The target is a copper-binding protein from Betaproteobacteria, or possibly one domain of it. The binding site spreads across strands and neighboring loops, with a little helix at one edge.

Target sequence: MNLKHMLMQGFVLVLASSALTTPSQTIEAVGTSTAIHEPAAMSVGEVRAVDHIAKKITLKHGEIENLGMPRMTMVFHVKDPAMLDSFKQGDKVQFRADRMRGVIVVTQLRSAE

The starting design, a 79-residue helical minibinder: DAEENRRQAERILRFLKREYRMMRELLKDKLKEPKLKKRIKKIEKLVKKLERMLKDEPNIDIDKYIKVAKKILELLQEQ

Structure prediction before any mutation:
């Protein structure tokens, strides 16, 4: 059976980086690519301070799943300082954070309202 | 409530200890540098402070606890 674009015969596990899901045809060839490049889930938080000079934002945030970081209030460096231009104390936000060379950095930031 | 604060404090400490282990692995070739040794001593002292707060205080002051946790994270991510 099949599936897939390249090999007509069996798409033997080529697609599942983890065990295998083969449920569906698989359709969705894109699924594997997305899994390889899957972005971190958005986290939620409230802005407690913005420091444009230090390029930092203080967030009271919920769990950050991809980092195993529990809810707390923390100061983060931001990847692009321009992200900070539209935010102030009290704003509710959605954000992504990731570890870059050992430093936790906010990589995306947007209003939650 | 005090019980939820304690659970949150415990989760924060587990996270900080994991981050500390990752920092040491990332910088293992530099562990003898004086600046890093000093930084590690500061981190370990503050982690012990959090451990004492969990052990010795029945009702954790979570705001004070998080303030110490933030300092630990700053040291973990210092360049």
């Amino acid at each position: 059976m099949n599936l897939k674009h390249m090999l007509m015969q069996g798409f033997v596990l080529v697609l599942a980086s983890s065990a295998l899901t083969t449920p569906s045809q698989t359709i969705e060839a894109v699924g594997t690519s997305t899994a390889i490049h899957e972005p971190a889930a958005m986290s939620v938080g409230e802005v407690r301070a913005v420091d444009h000079i230090a390029k930092k934002i203080t967030l009271k945030h919920g769990e950050i799943e991809n980092l195993g970081m529990p809810r707390m209030t923390m100061v983060f460096h931001v990847k692009d300082p321009a992200m900070l231009d539209s935010f102030k104390q009290g704003d509710k936000v959605q954000f992504r954070a990731d570890r870059m060379r050992g430093v936790i950095v906010v990589t995306q930031l947007r209003s939650a309202e | 409530d005090a019980e939820e604060n304690r659970r949150q404090a415990e989760r924060i400490l587990r996270f900080l200890k994991r981050e500390y282990r990752m920092m040491r692995e990332l910088l293992k070739d530099k562990l003898k540098e004086p600046k890093l040794k000093k930084r590690i001593k500061k981190i370990e002292k503050l982690v012990k402070k959090l451990e004492r707060m969990l052990k010795d205080e029945p009702n954790i002051d979570i705001d004070k606890y998080i303030k110490v946790a933030k300092k630990i994270l700053e040291l973990l991510q210092e360049q």

No binding was measured: every structure and outcome here is a computed prediction.

At the start, the binder's first helix lies along the target's L67 to R71 stretch and also reaches R99. Its third helix meets target M72, M74, V103 and I104. Each variant is built on the best design so far, the current lead, and compared with it.

## L36→M + K64→E + L73→N

Binder L73, in the third helix, packs against target M72 and M74, while L36 and K64 make no steady contact. With these three mutations, predicted binding suffers, and the starting design stays the lead. N73 keeps M74 but loses M72, and binder I66 picks up target T73. Lost packing could contribute, but the mutations cannot be judged separately here.

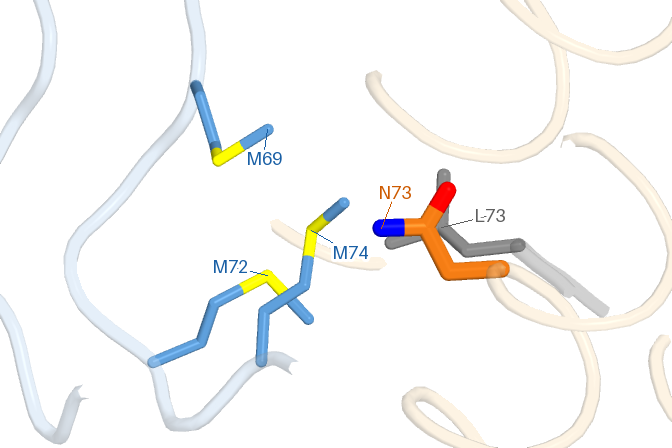
L73→N beside target M69, M72 and M74, with the old side chain gray, the new one orange and target residues blue. Only one of the repeated predictions is pictured each time, with dashes for its possible hydrogen bonds; only those that persist from model to model count as bonds in the text.

## D1→S + K67→E

Neither binder D1, at the chain's tip, nor K67, in the third helix, steadily touches the target. The pair is predicted to improve binding and is carried forward. The new residues also stay clear of the target, but binder R11 no longer sits close to target R71. Separating two positive charges may help, although the link to these mutations is unclear.

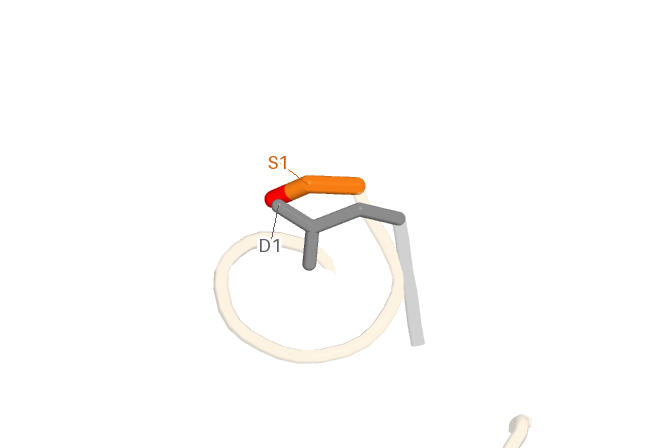
D1→S, with no target residue near enough to draw.

## Q8→K + F15→L + M22→A

All three sit on the binder's first helix. Q8 hydrogen-bonds to target R71 and packs against it, F15 rests on target G68, M69 and P70, and M22 leans on target R99. The model expects binding to fall sharply, so the lead is unchanged. The variant cannot be placed on the target with confidence. Lysine would put a positive charge beside R71, and the smaller leucine and alanine offer less packing surface; any of these could be responsible.

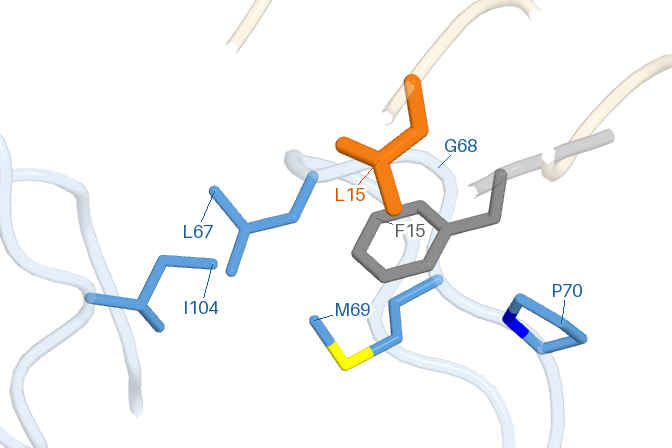
F15→L with target L67, G68, M69, P70 and I104.

## E19→Y + I66→Y + Q79→N

Binder E19 forms a salt bridge with target R99, I66 packs on target M72, and the terminal Q79 grazes target V103. The modeled complex suggests that these mutations greatly loosen binding, and they are dropped. Y19 hydrogen-bonds to the target's G102 backbone and packs on I104, but the salt bridge is gone. Y66 only brushes target R71, N79 loses touch, and binder Q77 leaves target V103. The new contacts apparently cannot repay the losses.

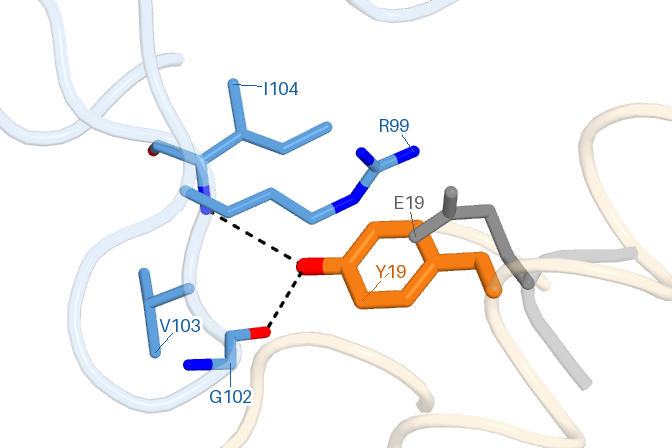
E19→Y with target R99, G102, V103 and I104.

## L16→T + L36→M

These leucines, in the binder's first and second helices, have no steady contact with the target. Here predicted binding improves, giving a new lead. T16 and M36 remain off the interface, yet binder K70 now packs on target M74 and V75, and binder E74 on V75. A small rearrangement among the helices may seat the third one better.

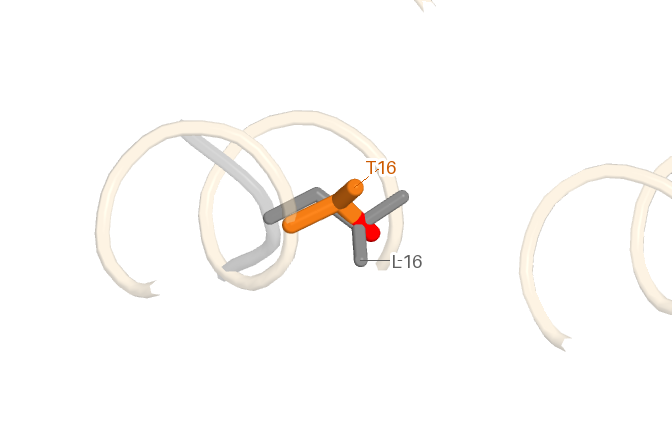
L16→T, with no target residue within drawing distance.

## F15→I + E19→L

Binder F15 covers target G68 to P70, and E19, one helical turn away, pairs with target R99. These mutations are predicted to weaken binding severely and are not kept. No reliable pose emerges. Isoleucine lacks the broad, flat ring and leucine cannot pair with arginine, so both are plausible causes.

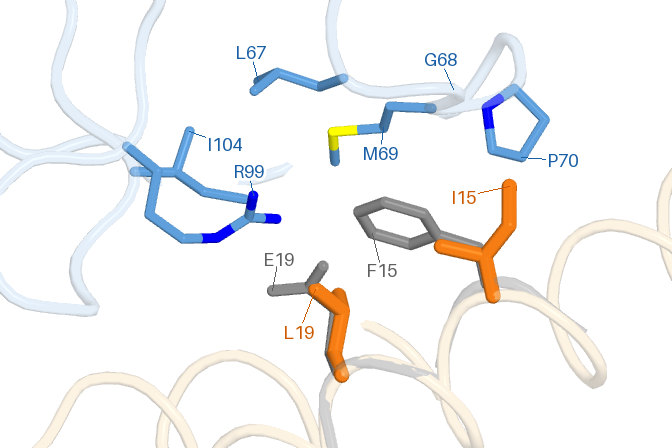
F15→I + E19→L laid onto the earlier design's pose, with target L67 to P70, R99 and I104.

## I66→F + E74→D + E78→K

Binder I66 packs on target M72 and T73, E74 touches target V75, and E78 has no steady partner. The model expects a steep fall in binding, so the lead stands. F66 retains only M72, while D74 and K78 make no steady contact. Binder K70 also loses target T73 and M74, and Q77 loses target V103. A bulky ring at 66 or the shorter side chain at 74 may unsettle the third helix.

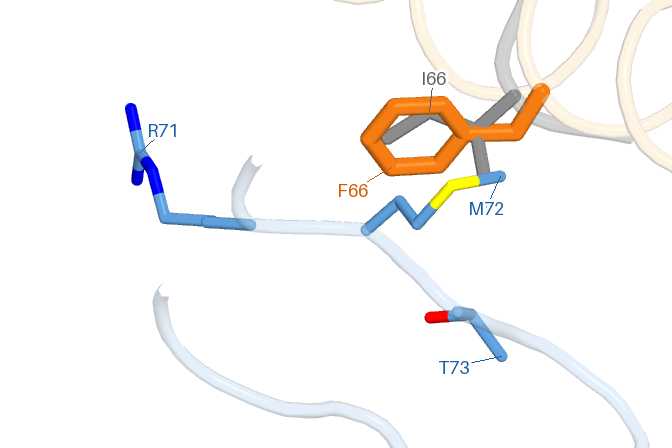
I66→F with target R71, M72 and T73.

## E4→Q + F15→H + L73→A

Binder E4 makes a salt bridge with target R71, F15 lies on target G68 to P70, and L73 meets target M72 and M74. The modeled complex suggests much looser binding, and the variant is set aside. Its placement is too uncertain to read contacts from. Removing a charge, making the ring more polar and trimming a leucine could each cost something.

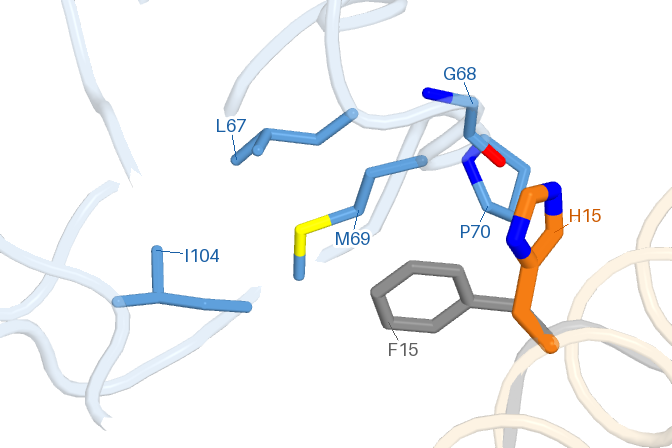
F15→H laid onto the earlier design's pose, with target L67 to P70 and I104.

## I12→V + Q77→F

Binder I12 packs on target P70. Q77, late in the third helix, packs on target V103 and I104 and hydrogen-bonds to the I104 backbone. Predicted binding suffers with this pair, leaving the lead as it is. V12 still reaches P70, and F77 touches target M74, V103 and I104, but its ring cannot supply the hydrogen bond. That may matter, as may the packing lost by binder K70 on target T73 and V75 and by binder E74 on V75.

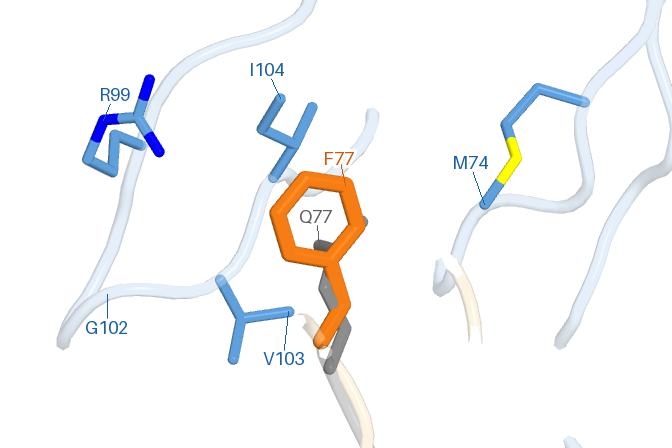
Q77→F with target M74, R99, G102, V103 and I104.

## K32→G + L73→N + L76→V

Binder L73 packs on target M72 and M74; K32, in a loop, and L76, in the third helix, have no steady target contact. This set is predicted to improve binding and becomes the current lead. G32 and V76 stay off the interface, and N73 touches only M74. Binder I12 and F15 now reach target M72, though K70 loses target M74 and Q77 loses target V103.

The first helix may be taking over packing that leucine gave up. L73→N also appeared in the first variant, which was predicted to bind less well, so its value may depend on the mutations around it.

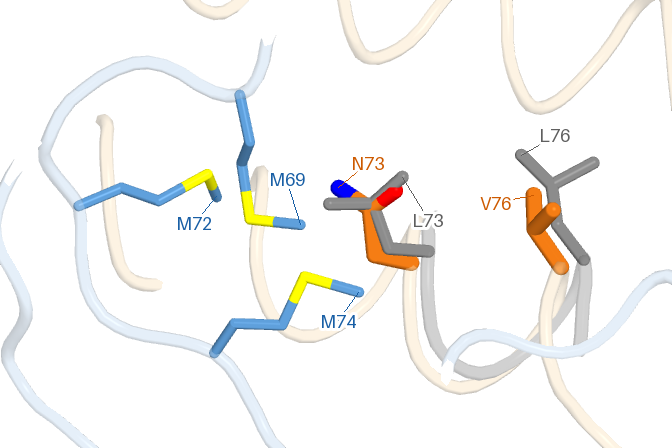
L73→N + L76→V with target M69, M72 and M74.

## Q8→M + N73→R

Binder Q8 hydrogen-bonds to both the backbone and side chain of target R71, and N73 rests on target M74. The model expects binding to drop heavily, so neither mutation is kept. It finds no convincing pose. Methionine cannot reproduce glutamine's hydrogen bonds, and a long, charged arginine may fit poorly against M74.

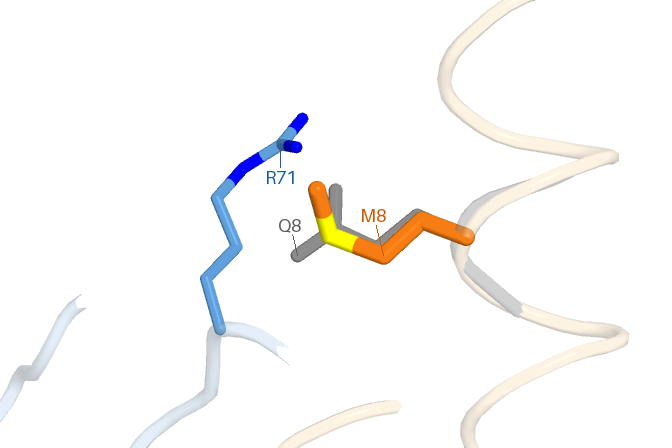
Q8→M laid onto the earlier design's pose, with target R71.

## L26→E + Q77→L

Binder L26, in the first helix, skims target R101 and G102, while Q77 packs on target I104 and hydrogen-bonds to its backbone. The modeled complex suggests that the pair loosens binding, and the lead holds. E26 only grazes G102, and L77 keeps the packing without the hydrogen bond. Binder K70 regains target M74, but F15 loses target M72. As with phenylalanine at 77, the missing hydrogen bond is a reasonable suspect.

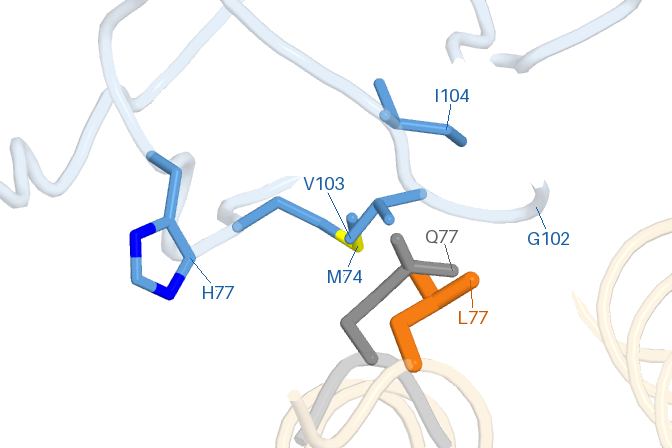
Q77→L with target M74, H77, G102, V103 and I104.

## R11→I + I12→L + E19→D

Binder R11 and I12 both pack on target P70, I12 also touches target M72, and E19 pairs with target R99. Predicted binding suffers badly, and the variant is discarded. No trustworthy pose is found. Two of the swaps look conservative, but leucine branches differently from isoleucine, and aspartate may be too short for R99. Losing R11's long side chain could matter too.

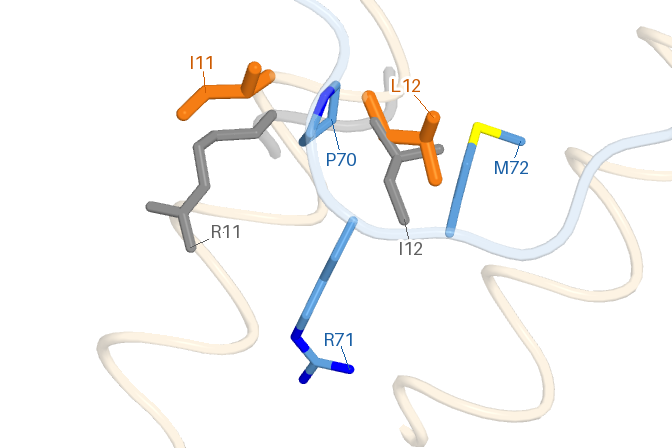
I12→L + R11→I with target P70, R71 and M72.

## I66→V + K70→M

In the third helix, binder I66 packs on target M72 and T73, and K70 on target T73 and V75. These mutations are predicted to make little difference to binding and are not carried forward. V66 keeps the same partners, M70 adds target M74, and binder E74 gains a salt bridge with target K56. Similar shapes seem to be tolerated here, though the added contacts bring no clear predicted benefit.

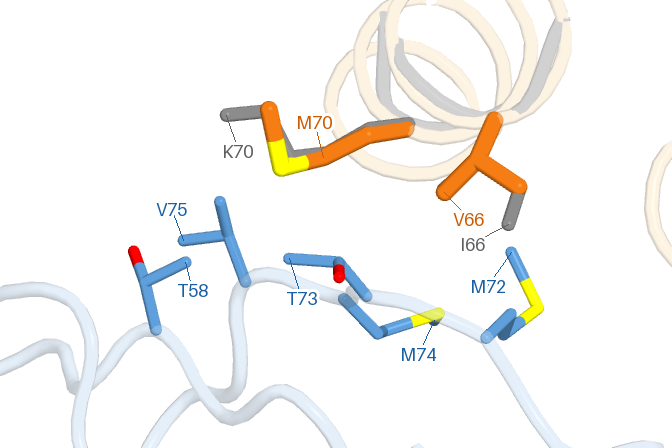
K70→M + I66→V with target T58 and M72 to V75.

## R18→N + K70→Y + Q77→K

Binder R18 hydrogen-bonds to the target's L67 backbone, while sitting near the like-charged target R99. K70 packs on target T73 and V75, and Q77 holds target I104. The model expects a large fall in binding, so the lead remains.

N18 loses contact, Y70 spreads over target T58 and T73 to V75, and K77 trades I104 for target M74 and the V75 backbone. Binder Q8 loses its hold on the target's R71 side chain, and I12 leaves target M72. The third helix's new contacts may come at the first helix's expense.

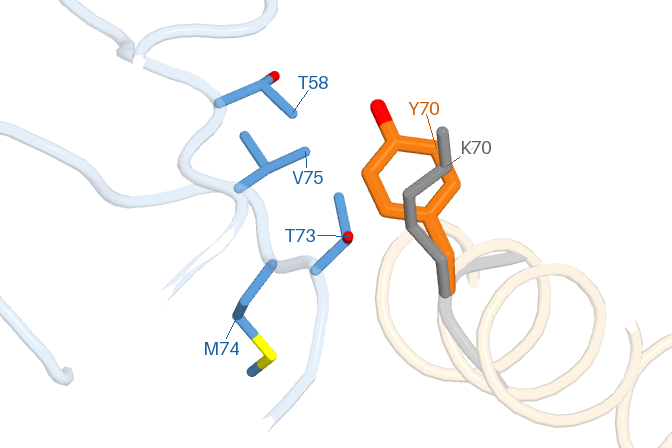
K70→Y with target T58, T73, M74 and V75, the old binder laid onto the new pose.

## F15→M + N73→M

Binder F15 now packs on target M69, P70 and M72, and N73 on target M74. The modeled complex suggests far looser binding, and the pair is rejected. M73 keeps M74, but M15 touches only target G68 and the pose shifts. Binder Q8 lets go of target R71, which pairs with binder D63 instead, while I66 meets target P70. The rigid ring may be what holds the first helix in place.

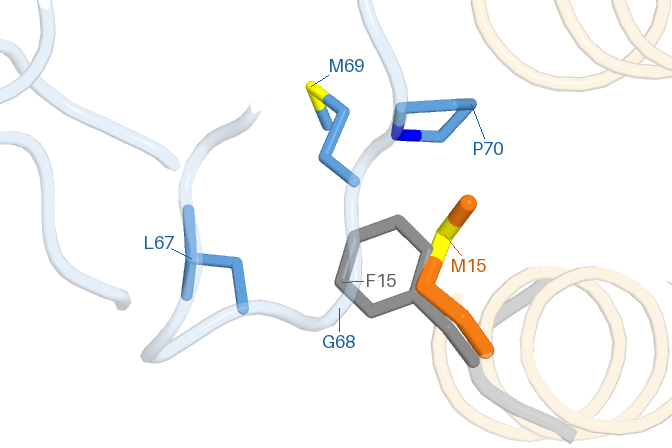
F15→M with target L67 to P70, the old binder laid onto the new pose.

## F15→V + R18→W

Binder F15 sits against target M69, P70 and M72, and R18 hydrogen-bonds to the target's L67 backbone. Predicted binding suffers greatly, so the lead is retained. The model cannot settle on a dependable pose. Valine probably covers too little of the patch, and tryptophan is unlikely to mimic arginine's flexible reach.

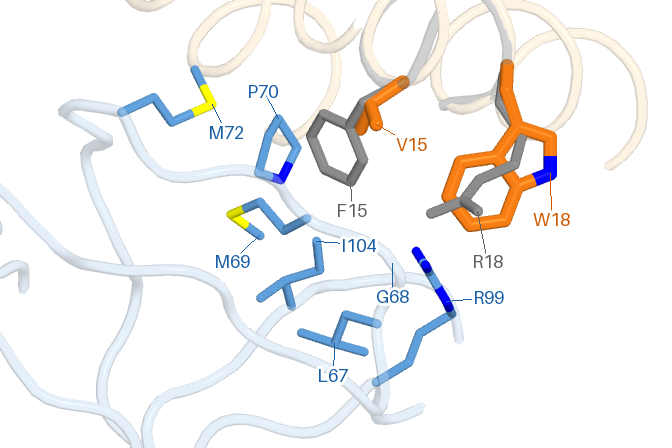
R18→W + F15→V laid onto the earlier design's pose, with target L67 to P70, M72, R99 and I104.

## What this target wants

The best design carries D1→S + L16→T + K32→G + L36→M + K67→E + L73→N + L76→V. It is predicted to bind far better than the start, with a confidently modeled interface.

Final sequence: SAEENRRQAERILRFTKREYRMMRELLKDKLGEPKMKKRIKKIEKLVKKLERMLKDEPNIDIDKYIEVAKKINELVQEQ

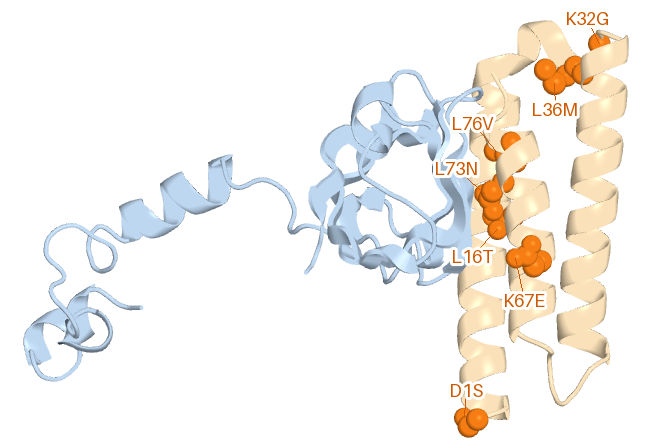
The final complex, target pale blue and binder pale orange, with side chains that differ from the start as orange spheres.

Of the retained mutations, only L73→N steadily touches the target, so much of the predicted gain may be indirect. Mutations always came in groups, which makes every preference for a single position an inference.

On the binder's first helix, the predictions favor phenylalanine at 15 and isoleucine at 12 over the target's hydrophobic P70 and M72, with F15 also covering M69 and R11 flanking P70. Every variant that replaced F15 was predicted to bind far worse. Polar partners surround this patch: glutamine at 8 for target R71, arginine at 18 for the target's L67 backbone, and a full-length glutamate at 19 for target R99, which binder M22 also packs against.

On the third helix, they favor a compact branched residue at 66 for target M72 and T73, and a long, flexible one at 70 for target T73 and V75. Asparagine serves at 73 beside target M74, glutamate at 74 reaches target V75, and glutamine at 77 hydrogen-bonds to the target's I104 backbone.

The predictions argue against replacing F15, putting aromatic rings at 66 or 70, shortening or neutralizing E19, and trading the hydrogen bonds of Q8, R18 or Q77 for hydrophobic packing.